The target is a Methylobacterium protein of unassigned function.

Target sequence: MGRAWCVAGAAAAMVLVGSRACAEDAFEGRYLQNRPCRGDRTDPPSLRVTITPQQITYAGGTCAIKTRRGEGSRLIFGVACRFRSGITMGSDIVFTRQRGGVWHMIQGDGDFEADIYRCPD

Starting minibinder: MKTFEEVVEELVKELKEEIKKTGDTEKAFRKILLKMYHNFGWDSDEEFKKMYEILKRVAEELA

Predicted starting complex, target first:
């Protein structure tokens, strides 16, 4: 039964703990580019990626998510990016699911590529 | 951590190499700009703008 997962869900105030544990299937989270994420200060800030339902944040800027769709193992986002300089760019970002919770990220017409590794909570 | 000047030199070198390799200055500039966007963050918007303008000037000179 699904109730084993929601044992804490019956307690209204404790749902956030259960949500965190159940959210491992969610795409959103903290990631590190091109190497496994330790989740601490040893992770290079230059390689950090943070994904929320509204935006994808990198070292030098943020991409607002305007559209999204799924195609099998691929998640396709239409984004509007803004650099810290104020410069803007529209593009697509494609995430392809890999083994072990890793995603392959491609932005533009292959102009930027990285594997991203989910950070532990 | 790399200094601003070290990052700029690295990105300028890569931009020139990409232009030489592909012959497509606009695409090369986009690739380097995305790399800057993804991997090079600074606390100062002024430094980001300066880096962008340097890269843009290099692309324009080689176009």
């Amino acid at each position: 039964m699904g109730r084993a997962w929601c044992v804490a869900g019956a307690a209204a105030a404790m749902v956030l703990v259960g949500s965190r544990a159940c959210a491992e299937d969610a795409f959103e989270g903290r990631y590190l580019q091109n190497r496994p994420c330790r989740g601490d200060r040893t992770d290079p800030p230059s390689l950090r990626v943070t994904i929320t339902p509204q935006q994808i944040t990198y070292a030098g800027g943020t991409c607002a998510i305007k559209t999204r769709r799924g195609e099998g193992s691929r998640l396709i986002f239409g984004v509007a990016c803004r650099f810290r300089s104020g410069i803007t760019m529209g593009s697509d970002i494609v995430f392809t699911r890999q083994r072990g919770g890793v995603w392959h990220m491609i932005q533009g017409d292959g102009d930027f590529e990285a594997d991203i590794y989910r950070c532990p909570d | 951590m790399k200094t601003f000047e070290e990052v700029v030199e690295e990105l300028v070198k890569e931009l020139k190499e990409e232009i030489k390799k592909t012959g497509d200055t606009e695409k090369a500039f986009r690739k380097i700009l995305l790399k800057m966007y993804h991997n090079f963050g600074w606390d100062s918007d002024e430094e980001f703008k300066k880096m962008y303008e340097i890269l843009k000037r290099v692309a324009e000179e080689l176009a």

All structures and outcomes here are computational predictions for the binding interface, not measurements.

## Trial 1: K27N/Y52W

The binder's Lys27, in helix 2, formed a salt bridge with target Asp111, and its Tyr52, in helix 3, rested against target Ile87. With K27N/Y52W, predicted affinity fell, so the starting design remained the template, the best design so far. The variant could not be placed reliably on the target. Either the lost charge or the larger ring may have been responsible.

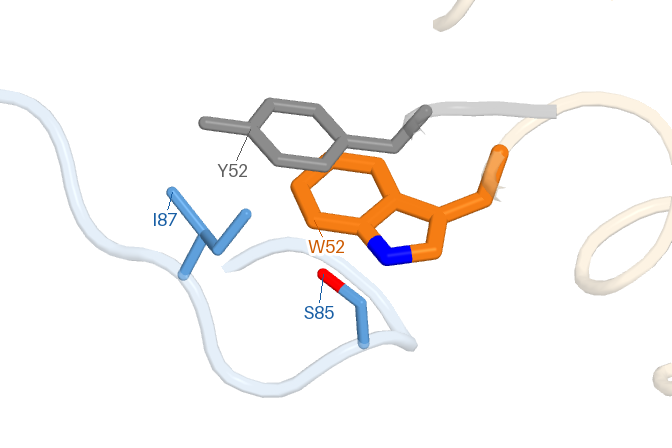
Y52W beside target Ser85 and Ile87, with the old side chain in gray, the new one in orange and target residues in blue. Dashes in these pictures mark polar contacts in a single prediction; the text goes by what most predictions agree on, which may be fewer bonds.

## Trial 2: H38Q

His38 in binder helix 2 lay against target Tyr58, Met105 and Phe112 and hydrogen-bonded to Gln107. H38Q ranked lower, with no dependable binding geometry. Glutamine can still form hydrogen bonds, which suggests that this largely hydrophobic pocket also favors a flat aromatic ring.

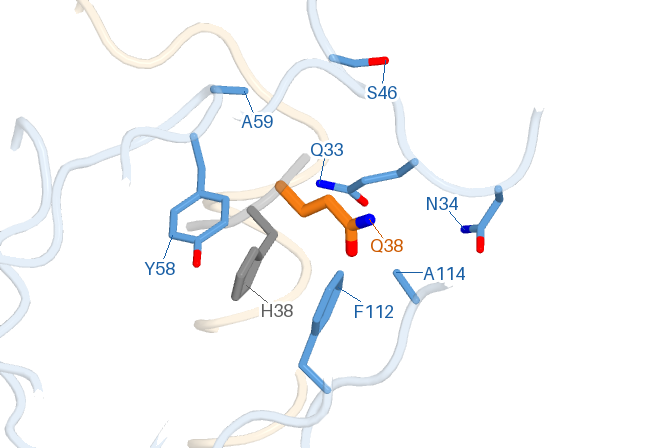
H38Q laid onto the template's pose, near target Gln33, Tyr58 and Phe112.

## Trial 3: G41W/Y52L

Gly41, in the binder loop between helices 2 and 3, only grazed target Ala59 and Gly60, while binder Tyr52 contacted target Ile87. G41W/Y52L left predicted affinity about the same and was not kept. Trp41 leaned on target Ala59, and Leu52 still reached Ile87. Both edits may have been neutral, or a gain from one may have offset a loss from the other.

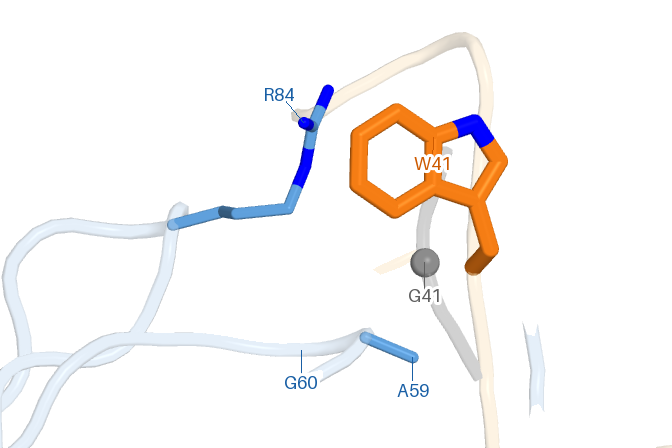
G41W with target Ala59, Gly60 and Arg84.

## Trial 4: L34V/Y37E

In binder helix 2, Leu34 touched target Met89 and Gln107. Nearby Tyr37 lay across target Tyr58, Gly60 through Cys63, Cys81 and Phe83, and hydrogen-bonded to the target backbone. L34V/Y37E was a poorer predicted binder, and its placement was uncertain. Putting a charged carboxylate where a broad ring had packed is a plausible cause, though the shorter valine may have contributed.

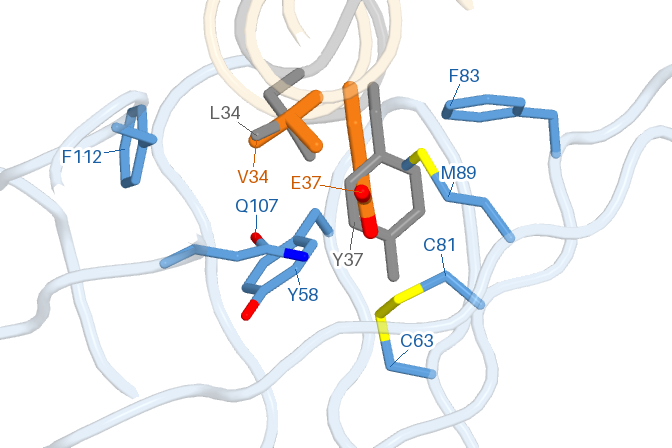
L34V/Y37E among target Tyr58, Cys63, Phe83 and Met89.

## Trial 5: K31Y/L34T

Lys31 in binder helix 2 lay against target Asp111, and Leu34, a turn along, met target Met89 and Gln107. Predicted affinity fell with K31Y/L34T, and no convincing complex emerged. The pair removed a positive charge beside an aspartate and made a hydrophobic contact residue smaller and more polar, and either could account for the loss.

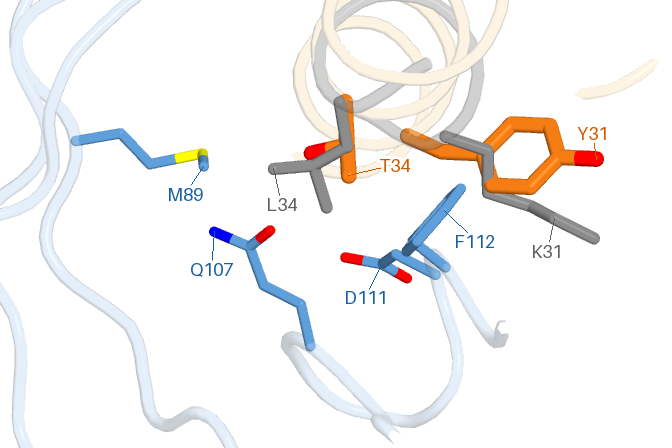
K31Y/L34T near target Met89, Gln107, Asp111 and Phe112.

## Trial 6: L34V/D45P

Binder Leu34 contacted target Met89 and Gln107, and Asp45, early in binder helix 3, formed a salt bridge with target Arg84. L34V/D45P ranked about level with the template, which stayed in place. Val34 kept both contacts and added target Asp111. Pro45 sat against target Arg84 and Ser85, and binder Phe48 reached target Ile87. Proline is often tolerated at the start of a helix, and the added packing may have made up for the salt bridge. Valine's acceptance here points toward Y37E as the main problem in trial 4.

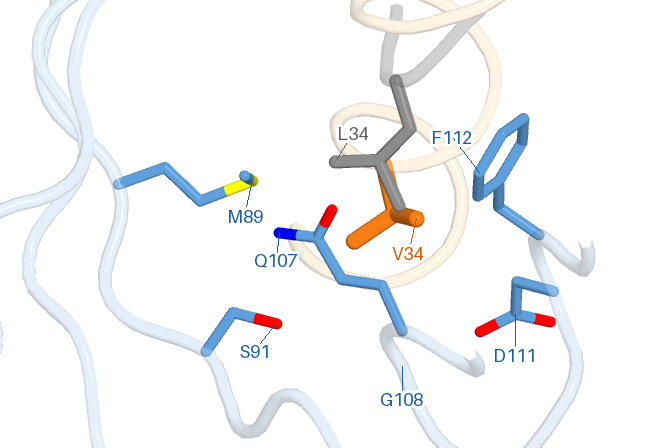
L34V with target Met89, Gln107, Asp111 and Phe112.

## Trial 7: H38W/N39M

Binder His38 occupied the pocket formed by target Tyr58, Met105, Gln107 and Phe112. Its neighbor Asn39 touched Phe112 and hydrogen-bonded to target Gln33 and the Ser46 backbone. Predicted affinity rose sharply with H38W/N39M, which became the template.

Trp38 kept the histidine's contacts, reached target Val49 and Ile56, and made a backbone hydrogen bond to Gln33. Met39 lay against target Leu47 and Phe112. Binder Tyr37 gave up target Tyr58 and Gly61 and gained a hydrogen bond to Ser85. The larger indole probably filled the pocket more fully while still bonding to Gln107, but this trial did not separate the two edits.

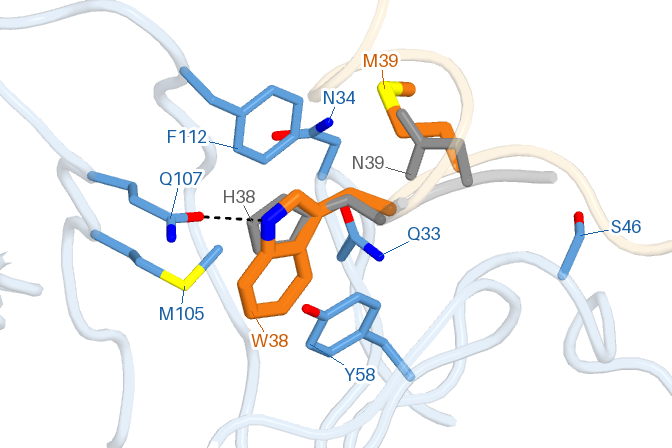
H38W/N39M among target Gln33, Ser46, Tyr58, Met105, Gln107 and Phe112.

## Trial 8: S44T/D45N

Ser44 in the binder loop only brushed target Arg84, whereas binder Asp45 lay against that arginine and paired with its charge. S44T/D45N ranked far lower and had no trustworthy placement. Neutral asparagine cannot keep the salt bridge, but Pro45 had been tolerated without one, so strain from a branched threonine in the loop may also have mattered.

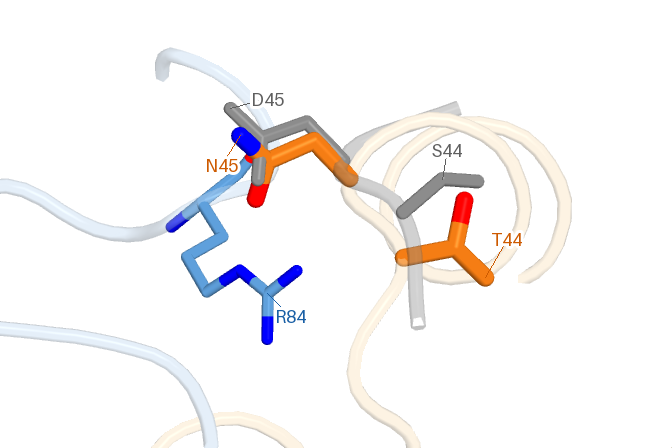
S44T/D45N laid onto the template's pose beside target Arg84.

## Trial 9: L34Y/F48W

Binder Leu34 now sat among target Phe83, Met89, Gln107, Asp111 and Phe112, and Phe48 in binder helix 3 covered target Gly60, Arg84 and Ser85. L34Y/F48W was a much poorer predicted binder. Both new rings kept those partners and Trp48 added target Ala59, although binder Asp45 lost its packing against Arg84. The contacts hardly explain so large a drop; the bulkier rings may have crowded the interface.

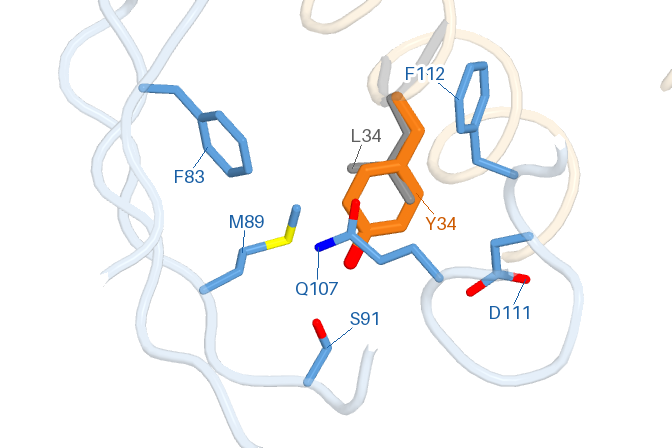
L34Y among target Phe83, Met89, Gln107, Asp111 and Phe112.

## Trial 10: Y37L/D45N

Binder Tyr37 rested on target Gly60, Phe83 and Ser85, with a backbone hydrogen bond to Gly60 and a side-chain one to Ser85. Binder Asp45 paired with target Arg84. Y37L/D45N sent predicted affinity steeply down and left the complex poorly defined. Leucine lacks tyrosine's ring and hydroxyl, and asparagine lacks aspartate's charge, so both sites may have suffered.

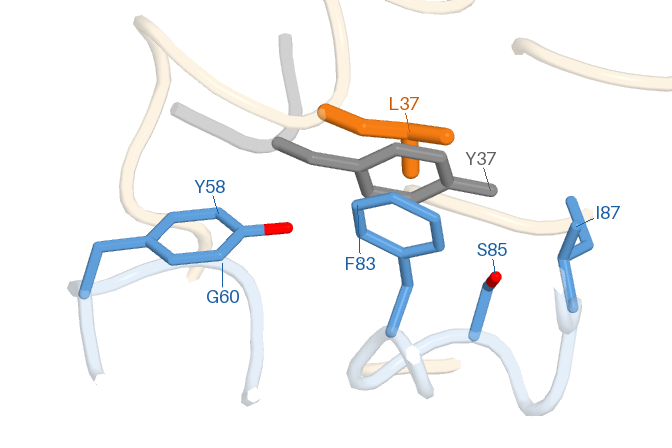
Y37L near target Tyr58, Gly60, Phe83 and Ser85.

## Trial 11: M39N/A59V

Binder Met39 touched target Leu47 and Phe112, while the binder's own Ala59, in helix 3, had no consistent contact with the target. M39N/A59V ranked higher and was carried forward. The restored Asn39 kept methionine's contacts and regained the hydrogen bond to target Gln33. That bond may explain the rise, although Val59 could have acted indirectly through the binder's fold. Met39 was evidently not needed to retain the gain of trial 7.

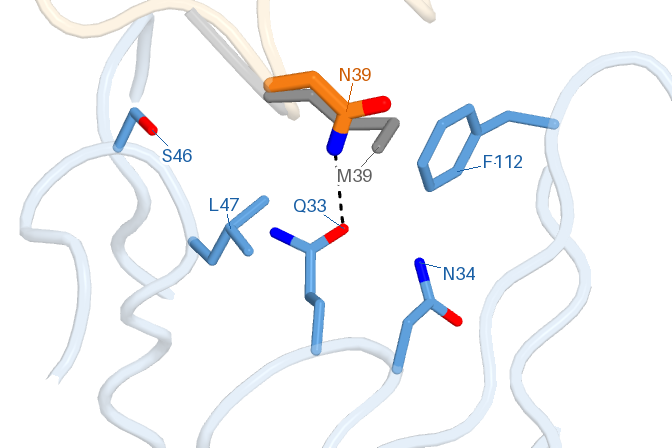
M39N with target Gln33, Ser46, Leu47 and Phe112.

## Trial 12: Y37S

Binder Tyr37 still lay against target Gly60, Phe83 and Ser85. With Y37S alone, the design ranked far below the template. Ser37 touched target Tyr58 and Phe83 and hydrogen-bonded to Tyr58, but the bonds to Gly60 and Ser85 were gone. Binder Lys27 also lost its hydrogen bond to the backbone of target Asp109. A hydroxyl on a short side chain apparently could not replace the reach and packing surface of tyrosine.

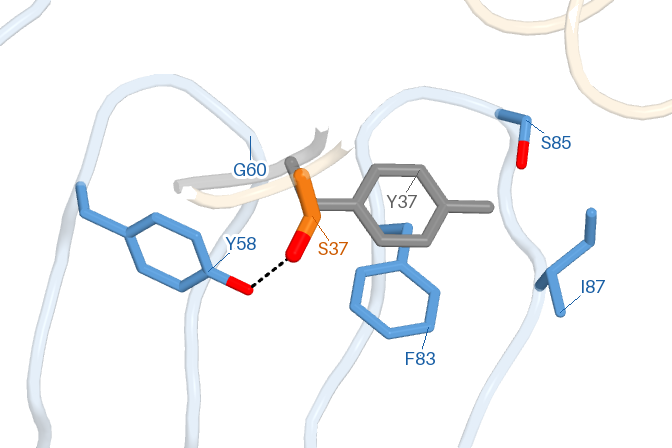
Y37S beside target Tyr58, Gly60, Phe83 and Ser85.

## Trial 13: G41L/D45Q

Binder Gly41 made only glancing contact with target Ser46 and Ala59, and binder Asp45 held its salt bridge to target Arg84. G41L/D45Q was a far poorer predicted binder, with no reliable arrangement on the target. The lost charge may have been costly, or leucine may have fitted the loop badly, but the pair could not distinguish these.

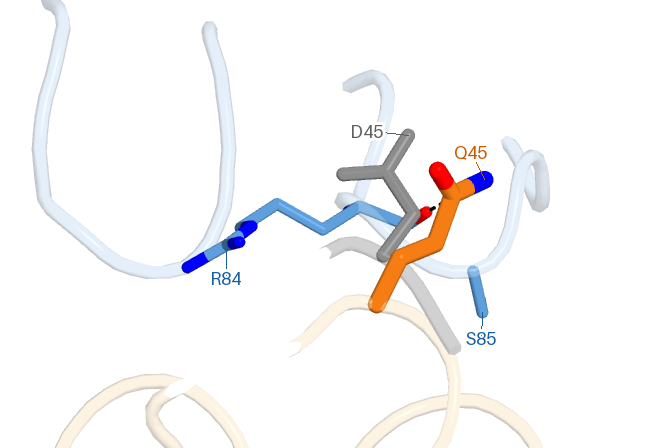
D45Q near target Arg84 and Ser85.

## Trial 14: G41P/D45N

G41P/D45N replaced the same binder residues, the glycine skirting target Ser46 and Ala59 and the aspartate paired with target Arg84. Predicted affinity fell a long way. Pro41 scarcely reached Ser46, and Asn45 held Arg84 by a hydrogen bond in place of the salt bridge. Binder Asp43 traded its backbone hydrogen bond to Arg84 for a salt bridge, and binder Lys27 lost its bond to target Asp109. A rigid proline may have distorted the loop, though the missing charge at position 45 could share the blame.

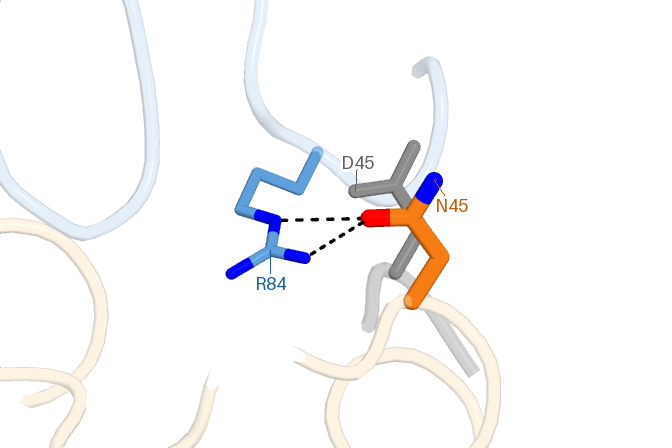
D45N beside target Arg84.

## Trial 15: W38H/N39I

Binder Trp38 contacted target Val49, Ile56, Tyr58, Met105, Gln107 and Phe112, and binder Asn39 engaged target Gln33, Ser46, Leu47 and Phe112. W38H/N39I made little difference to predicted affinity, and the template was retained. His38 kept the Gln107 hydrogen bond but no longer reached Val49 or Ile56, and Ile39 lost Gln33 and Leu47. The contacts do not explain why the rank held. Isoleucine may have compensated in some way, and tryptophan was not indispensable in this setting.

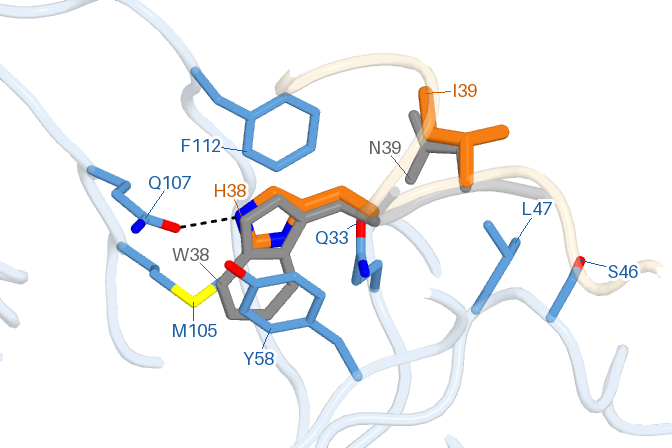
W38H/N39I among target Gln33, Leu47, Tyr58, Met105, Gln107 and Phe112.

## Trial 16: G41W

Binder Gly41, with no side chain, only skimmed target Ser46 and Ala59. G41W on its own gave a better predicted binder and became the template. Trp41 settled against target Pro45, Ser46 and Ala59, probably covering surface that glycine had left open. In trial 3 it had reached only Ala59, and either the different template or the accompanying Y52L may have masked its benefit.

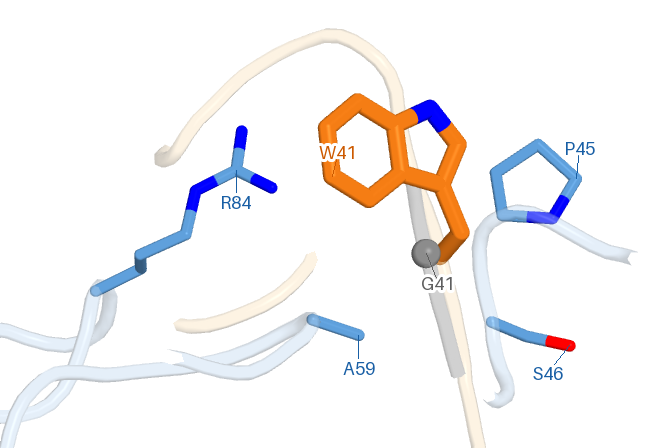
G41W with target Pro45, Ser46, Ala59 and Arg84.

## The resulting design

The best design carried H38W/G41W/A59V and ranked far above the start, with a confidently predicted interface.

Final sequence: MKTFEEVVEELVKELKEEIKKTGDTEKAFRKILLKMYWNFWWDSDEEFKKMYEILKRVVEELA

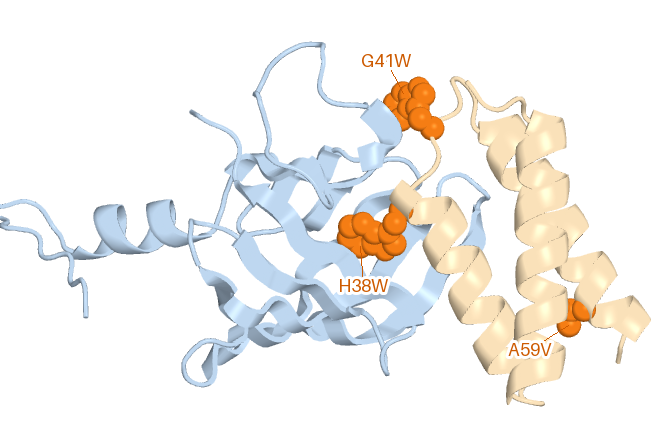
The whole final complex, with the target in pale blue, the binder in pale orange and side chains that differ from the start as orange spheres.

## What the target wants from a binder

The predictions favor an interface carried by binder helix 2, with aromatic residues at positions 37 and 38. Tyr37 spans target Gly60, Phe83 and Ser85, and every variant lacking it ranked lower. Position 38 suits a ring that can hydrogen-bond to target Gln107 while lying against Tyr58, Met105 and Phe112. Tryptophan reaches furthest, though histidine paired with Ile39 ranked similarly. Position 39 is more permissive, with asparagine supplying a bond to target Gln33. Position 34 appears to suit a medium aliphatic side chain, leucine or valine, against target Met89.

Around this core, the predictions favor tryptophan at binder position 41, over target Pro45, Ser46 and Ala59. The best design also paired Lys27 and Arg30 with target Asp111 and Asp45 with target Arg84, and set Phe48 and Tyr52 against target Ser85 and Ile87, respectively.

The clearest things to avoid are serine at binder position 37 and glutamine at 38. Threonine or tyrosine at 34, tryptophan at 48, leucine or proline at 41, and an amide at 45 also look unfavorable, but each was seen only alongside another edit.